# Mutating a nanobody against an HTH asnC-type protein

The target is a bacterial HTH asnC-type domain-containing protein.

Target sequence: MDAIDKKILTILQSRARIKKSEMARELKLPQTTLRERVRRLEESGVIKNYRAVIDPEKIGMAVQALVAITLDRHESSDIRSFEKGIKTIPNIKACYHLSGRFDYMLHVVAKDLQQLGDLVKVGITSLPDFGRCETYLVFSEVESARTWPFEDQNG

Starting nanobody: QWQLVESGGGLVQAGGSLRLSCTASGFTVSTYDTGWYRQTAGNEREWVAFIFTEGRTVYADSVKGRFTISRDNAKNTVYLQMNSLKPEDTAVYYCAARKASSPFVIEPIKYWGQGTPVTVSS

Computed backbone of the complex, before any changes:
């Protein structure tokens, strides 16, 4: 991955719908060269996919929470059964397997506090080898850097 | 010593009804979130219904409208009325109790019953 590819990635991280003609002009590249480079970044998996970022409040998911989980494992436990169960719950946006005192951190969304409570008290606690959990309501998201850092970004 | 004892299981025809009972001894059932799980052979336990200490009830989608959970504090007993039974409801039914807690800190199920088998024939 060279300096030109890094510039392409920098642009696409904030303006994913930019036209190839406009990006080619900004980078001072032939359009055919740009298309080939973008295609290679997509095919190699450097660019994993393109997705819309959706505001959960505007789709009626007014509550977000982080749910920290400790499993109650024994010799016959299969950690994959827990992870499989997580995948069946659509309110779970992300699941991180952690080192430290918790085994997993879930990012969950719900329409209201009652749905969140039901999800946690009944849904999540019913998963295999569930031990205990702690729920942290998200009051707001503090924005951080949106782009991945590259060496020589403005080259 | 604490104990949860289920009763009321058995054989029943599809479309029939059963009432399961879960009687607690050694602790007061109304101070616990109490409910029912079920397990079919070779599968994991799945939740069926819960009654919370404040009296609110929740049901799994698969049983909603057919099953009703209730609590009799004087008898220290929780009931599961199962109507319009289907062969898919065949399972061993377990009573479970968890200390009432906020949605912010959930404790594990503290007490499990021994299970009562329910078979629904077609």
């Amino acid at each position: 991955m060279d300096a030109i590819d890094k510039k392409i990635l920098t642009i696409l991280q904030s303006r994913a719908r930019i036209k190839k003609s406009e990006m080619a002009r900004e980078l001072k590249l032939p359009q055919t060269t740009l298309r080939e480079r973008v295609r290679r970044l997509e095919e190699s998996g450097v660019i994993k996919n393109y997705r819309a970022v959706i505001d959960p409040e505007k789709i009626g998911m007014a509550v977000q929470a982080l749910v920290a989980i400790t499993l109650d494992r024994h010799e016959s436990s299969d950690i994959r059964s827990f992870e499989k169960g997580i995948k069946t719950i659509p309110n779970i946006k992300a699941c991180y397997h952690l080192s430290g005192r918790f085994d997993y951190m879930l990012h969950v969304v719900a329409k209201d506090l009652q749905q969140l409570g039901d999800l946690v008290k009944v849904g999540i606690t019913s998963l295999p080898d569930f031990g205990r959990c702690e729920t942290y309501l998200v009051f707001s998201e503090v924005e951080s850097a949106r782009t991945w850092p590259f060496e020589d970004q403005n080259g | 010593q604490w104990q949860l004892v289920e009763s009321g299981g058995g054989l029943v025809q599809a479309g029939g009804s059963l009432r399961l009972s879960c009687t607690a001894s050694g602790f007061t059932v109304s101070t616990y979130d109490t409910g029912w799980y079920r397990q079919t052979a070779g599968n994991e336990r799945e939740w069926v219904a819960f009654i919370f200490t404040e009296g609110r009830t929740v049901y799994a989608d698969s049983v909603k409208g057919r099953f009703t959970i209730s609590r009799d504090n004087a008898k220290n007993t929780v009931y599961l009325q199962m109507n319009s039974l289907k062969p898919e409801d065949t399972a061993v039914y377990y009573c479970a109790a968890r200390k009432a807690s906020s949605p912010f800190v959930i404790e594990p199920i503290k007490y499990w019953g021994q299970g009562t088998p329910v078979t629904v024939s077609s």

All structures and binding effects here come from predictions of the complex, not from measurements.

Step 1. The nanobody's proline 108, which rests against the target's Gly131 from the CDR3 loop, is mutated to histidine. Computed binding stays about level, and the starting design remains the incumbent, the best so far. The mutant cannot be placed reliably on the target, so what histidine touches is unknown.

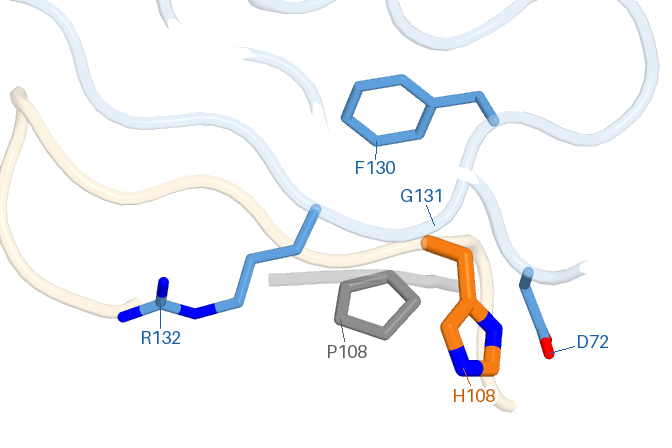
Proline 108 to histidine, with the old side chain in gray, the new one in orange, and the target's Asp72, Phe130, Gly131 and Arg132 in blue. Each close-up shows one of several predicted models, with close polar atoms joined by dashes; the text follows the consensus of the predictions, so the two can differ.

Step 2. Isoleucine 106 to valine trims a CDR3 residue that nestles among the target's Val120, Lys121, Thr125, Phe130 and Cys133 and pairs its backbone with that of Cys133. Computed binding hardly moves, and isoleucine stays. Valine keeps the backbone hydrogen bond but no longer reaches Val120 or Lys121, and other losses include the salt bridge from binder Asp33 to target Lys121. The surviving backbone pairing and hydrophobic contacts may be what matter most here.

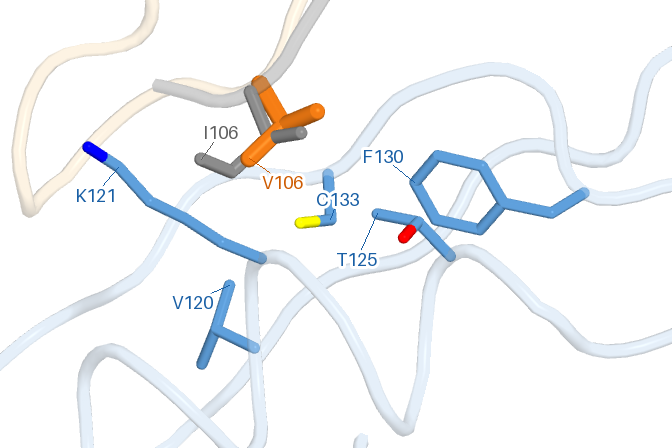
Isoleucine 106 to valine, beside the target's Val120, Lys121, Thr125, Phe130 and Cys133.

Step 3. The same isoleucine 106 to valine mutation now comes with valine 58 to asparagine, at a CDR2 position that only grazes the target's Asp118 and Val122. Again computed binding is essentially unchanged, and neither mutation is kept. The pair seems tolerated, though the modelled complex is too uncertain to show how.

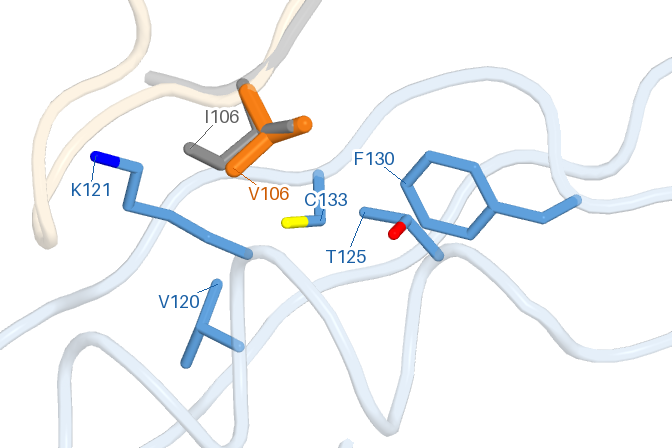
Isoleucine 106 to valine, one of this step's two mutations, with the target's Val120, Lys121, Thr125, Phe130 and Cys133.

Step 4. Glutamate 107 to tyrosine replaces an acidic CDR3 residue in light contact with the target's Gly131 and Arg132. Computed binding goes down. There is no dependable structure for the mutant, but giving up a negative charge near a positive arginine is a plausible cost.

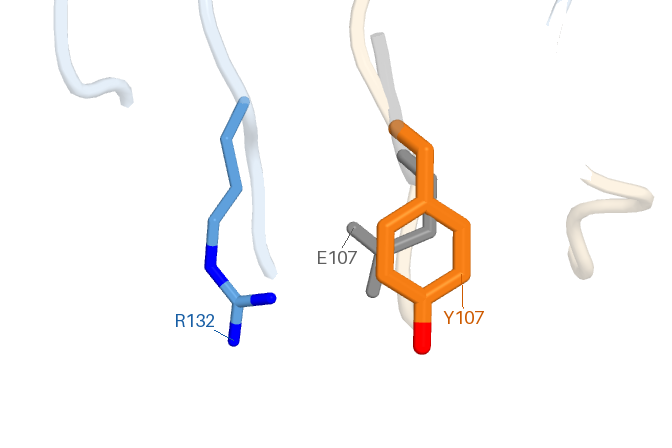
Glutamate 107 to tyrosine, next to the target's Arg132.

Step 5. Two mutations arrive together, phenylalanine 52 to arginine and phenylalanine 104 to tyrosine. Phe52, in CDR2, leans on the target's Lys121 and Val122, while Phe104, in CDR3, lies against target Leu137 and shares a backbone hydrogen bond with target Thr135. The pair sends computed binding down, and the new contacts are unresolved. Arginine might be repelled by Lys121, or tyrosine's hydroxyl might sit poorly by the nonpolar Leu137, but the effects cannot be separated.

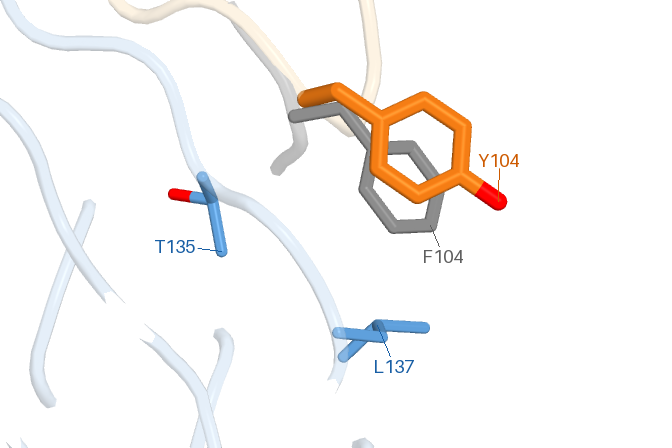
Phenylalanine 104 to tyrosine, with the target's Thr135 and Leu137.

Step 6. Arginine 98 to leucine removes a CDR3 side chain that hydrogen bonds to the target's Thr125 and to the backbone of its Lys121. Computed binding holds steady, so the incumbent stands. Leucine settles against Lys121, and the binder's Phe50 picks up target Val122. New nonpolar contact may make up for the missing hydrogen bonds.

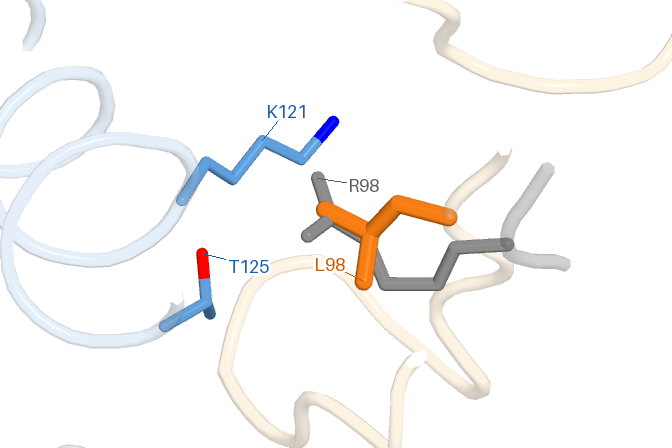
Arginine 98 to leucine, near the target's Lys121 and Thr125.

Step 7. Phenylalanine 104 to aspartate returns to the residue whose ring touches target Leu137 and whose backbone pairs with target Thr135. Down goes computed binding. No trustworthy arrangement of the complex emerges, but a short, charged side chain that prefers water is probably a poor partner for leucine.

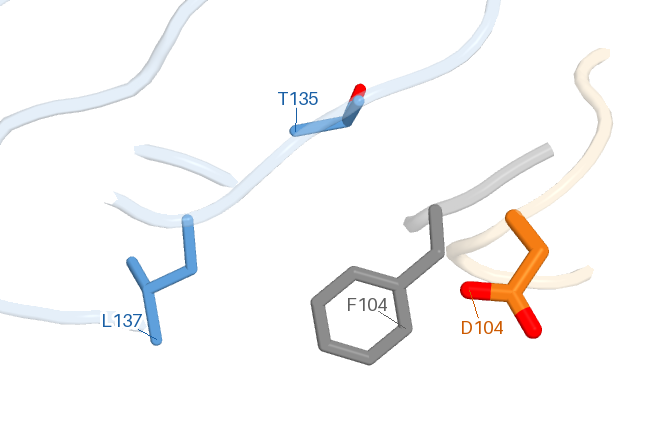
Phenylalanine 104 to aspartate, with the target's Thr135 and Leu137.

Step 8. In CDR2, phenylalanine 52 to leucine is paired with valine 58 to phenylalanine. The old ring at 52 touches the target's Lys121 and Val122, whereas Val58 scarcely reaches its Asp118 and Val122. Computed binding goes up sharply, and this design becomes the incumbent. Leu52 retains Val122, and Phe58 presses on both Asp118 and Val122. In the binder's framework, Glu44 leaves target Pro128 and hydrogen bonds to the backbone of target Asp78, although it also nears the target's like-charged Asp129. Moving the bulk from 52 to 58 probably fits the target's helix better, but neither mutation can be credited alone.

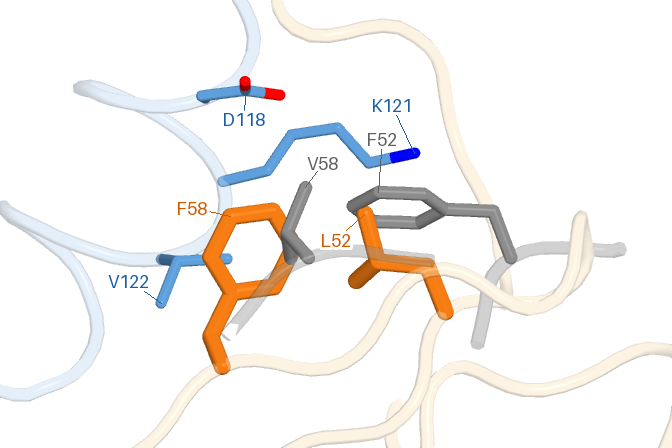
Phenylalanine 52 to leucine and valine 58 to phenylalanine, with the target's Asp118, Lys121 and Val122.

Step 9. Aspartate 33 to glutamate lengthens the CDR1 acid that forms a salt bridge with target Lys121, and phenylalanine 58 to tryptophan enlarges the ring on target Asp118 and Val122. Computed binding drops. Glu33 keeps the bridge and Trp58 spreads across the target's Gly117, Asp118, Lys121 and Val122. However, binder Arg56 loses its salt bridge to Asp118, and binder Trp47 and Glu44 lose their holds on target Ser126 and the Asp78 backbone, respectively. The larger side chains may be nudging the nanobody out of position.

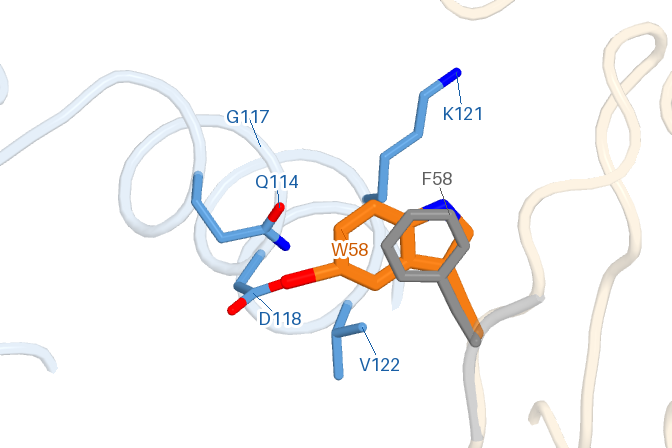
Phenylalanine 58 to tryptophan, with the old binder overlaid on the new pose, near the target's Gln114, Gly117, Asp118, Lys121 and Val122.

Step 10. Phenylalanine 58 to valine takes the ring off target Asp118 and Val122, while arginine 98 to phenylalanine replaces the residue that touches target Thr125 and hydrogen bonds to the target's Lys121 backbone. Computed binding goes down steeply. With no reliable model, the cause is a guess: lost packing at 58 may combine with a rigid ring that fits at 98 less easily than arginine or leucine does.

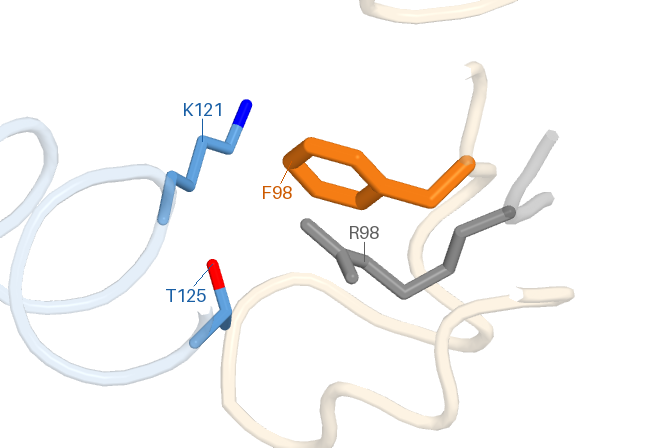
Arginine 98 to phenylalanine, near the target's Lys121 and Thr125.

Step 11. Glutamate 54 to aspartate shortens a CDR2 side chain that has no consistent contact with the target. Computed binding goes up, and the mutation joins Leu52 and Phe58 in the incumbent. Asp54 has no regular partner on the target either, but the binder's Phe50 now meets target Val122. Direct contacts at 54 do not explain the gain, which may come from a subtle change in loop shape.

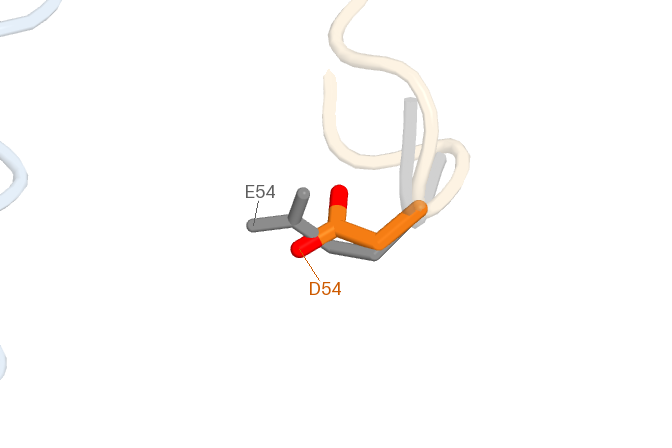
Glutamate 54 to aspartate, with no target residue close enough to draw.

Step 12. Phenylalanine 58 to asparagine changes the residue facing target Asp118 and Val122, and alanine 100 to phenylalanine enlarges a CDR3 residue with no lasting target contact. Together they bring computed binding down. Asn58 touches only Val122, and Phe100 merely brushes target Lys121. Binder Phe50 also lets go of Val122, and binder Pro103 of target Gly117 and Val120. Either mutation could be responsible for the looser packing along the helix, which likely explains the decline.

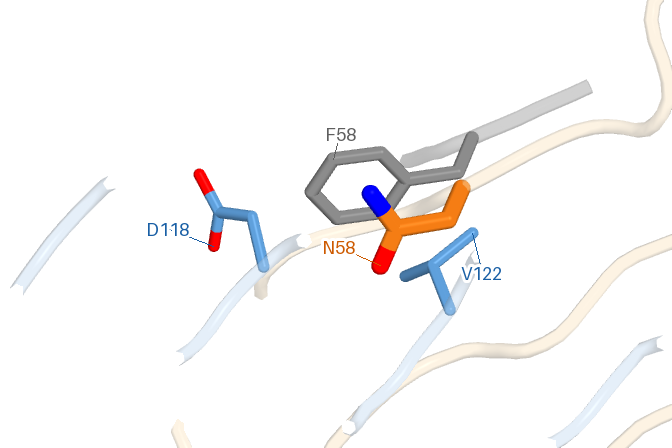
Phenylalanine 58 to asparagine, beside the target's Asp118 and Val122.

Step 13. Threonine 34 to isoleucine makes a CDR1 residue with no stable target contact more hydrophobic. Computed binding rises, and the mutation is carried forward. Ile34 does not engage the target itself, but binder Phe50 adds target Thr125 and Ser126, binder Arg98 shifts from Thr125 to target Phe130, and binder Phe58 gives up target Asp118. This position usually points into a nanobody's core, so isoleucine may reshape the binding face from within.

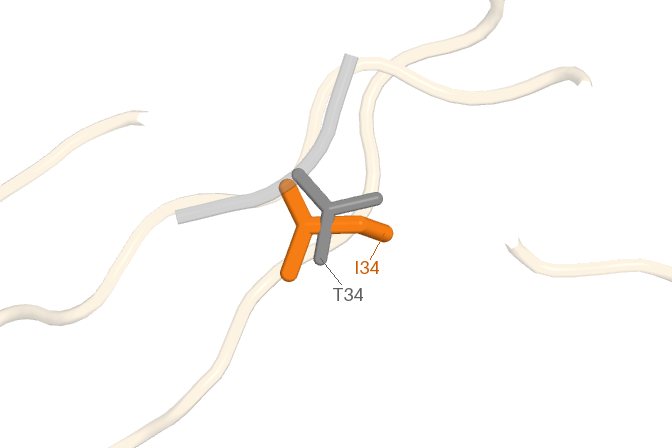
Threonine 34 to isoleucine, with no target residue near enough to show.

Step 14. Valine 105 to tryptophan puts a large ring at a CDR3 position that just skims the target's Arg132 and Cys133. Computed binding is about the same, and valine stays. Trp105 lies against target Glu134, but the incumbent's salt bridge from binder Glu107 to Arg132 disappears. The gain and the loss may cancel.

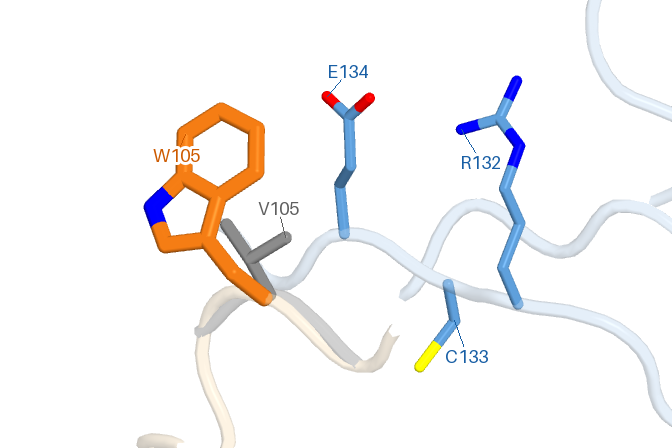
Valine 105 to tryptophan, alongside the target's Arg132, Cys133 and Glu134.

Step 15. Aspartate 33 to asparagine neutralizes the salt bridge partner of target Lys121, and phenylalanine 58 to lysine replaces the ring on target Val122. Computed binding goes down. Lys58 still touches Val122, but Asn33 finds no steady partner. Binder Ser101 loses its backbone hydrogen bond to Lys121, which now lies close to the binder's positive Arg56. Removing an acid and adding a base probably makes this surface less welcoming to the target's lysine, though each mutation's share is unknown.

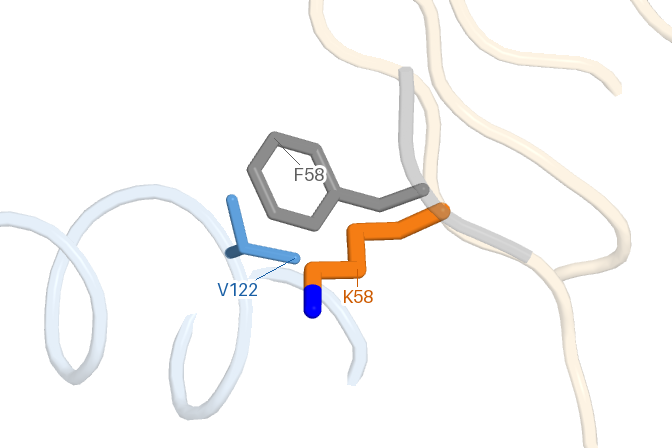
Phenylalanine 58 to lysine, next to the target's Val122.

The best design is the incumbent from step 13, which carries threonine 34 to isoleucine, phenylalanine 52 to leucine, glutamate 54 to aspartate and valine 58 to phenylalanine. Its computed binding is far above that of the starting nanobody, and its interface is predicted with moderate confidence.

Final nanobody: QWQLVESGGGLVQAGGSLRLSCTASGFTVSTYDIGWYRQTAGNEREWVAFILTDGRTFYADSVKGRFTISRDNAKNTVYLQMNSLKPEDTAVYYCAARKASSPFVIEPIKYWGQGTPVTVSS

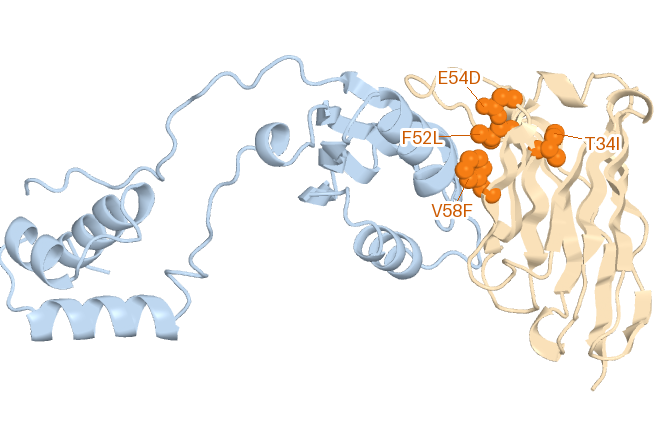
The final complex, with the target in pale blue, the nanobody in pale orange and the side chains that differ from the start as orange spheres.

Against this target, the predictions favor a CDR3 that pairs with the target's strand, backbone to backbone, joining binder Phe104 to Thr135 and binder Ile106 to Cys133. Phenylalanine is the best-supported choice at 104, while 106 accepts isoleucine or valine. Over the target's helix they favor nonpolar cover, with binder Phe50 and Phe58 on Val122, Trp47 on Ser126, and Pro103 on Gly117, Val120 and Lys121. Leucine at 52 combined with phenylalanine at 58 gives the largest computed gain.

Around that cover, the models favor matched charges: binder Asp33, Arg56 and Glu107 face target Lys121, Asp118 and Arg132, respectively. They argue against aspartate at 104, tyrosine at 107 and, more tentatively, extra positive charge near target Lys121. Every design that replaces Phe58 loses computed binding, although each also carries a second mutation. Positions outside the contact surface deserve attention too, since Ile34 and Asp54 each raise predicted binding without a steady contact of their own.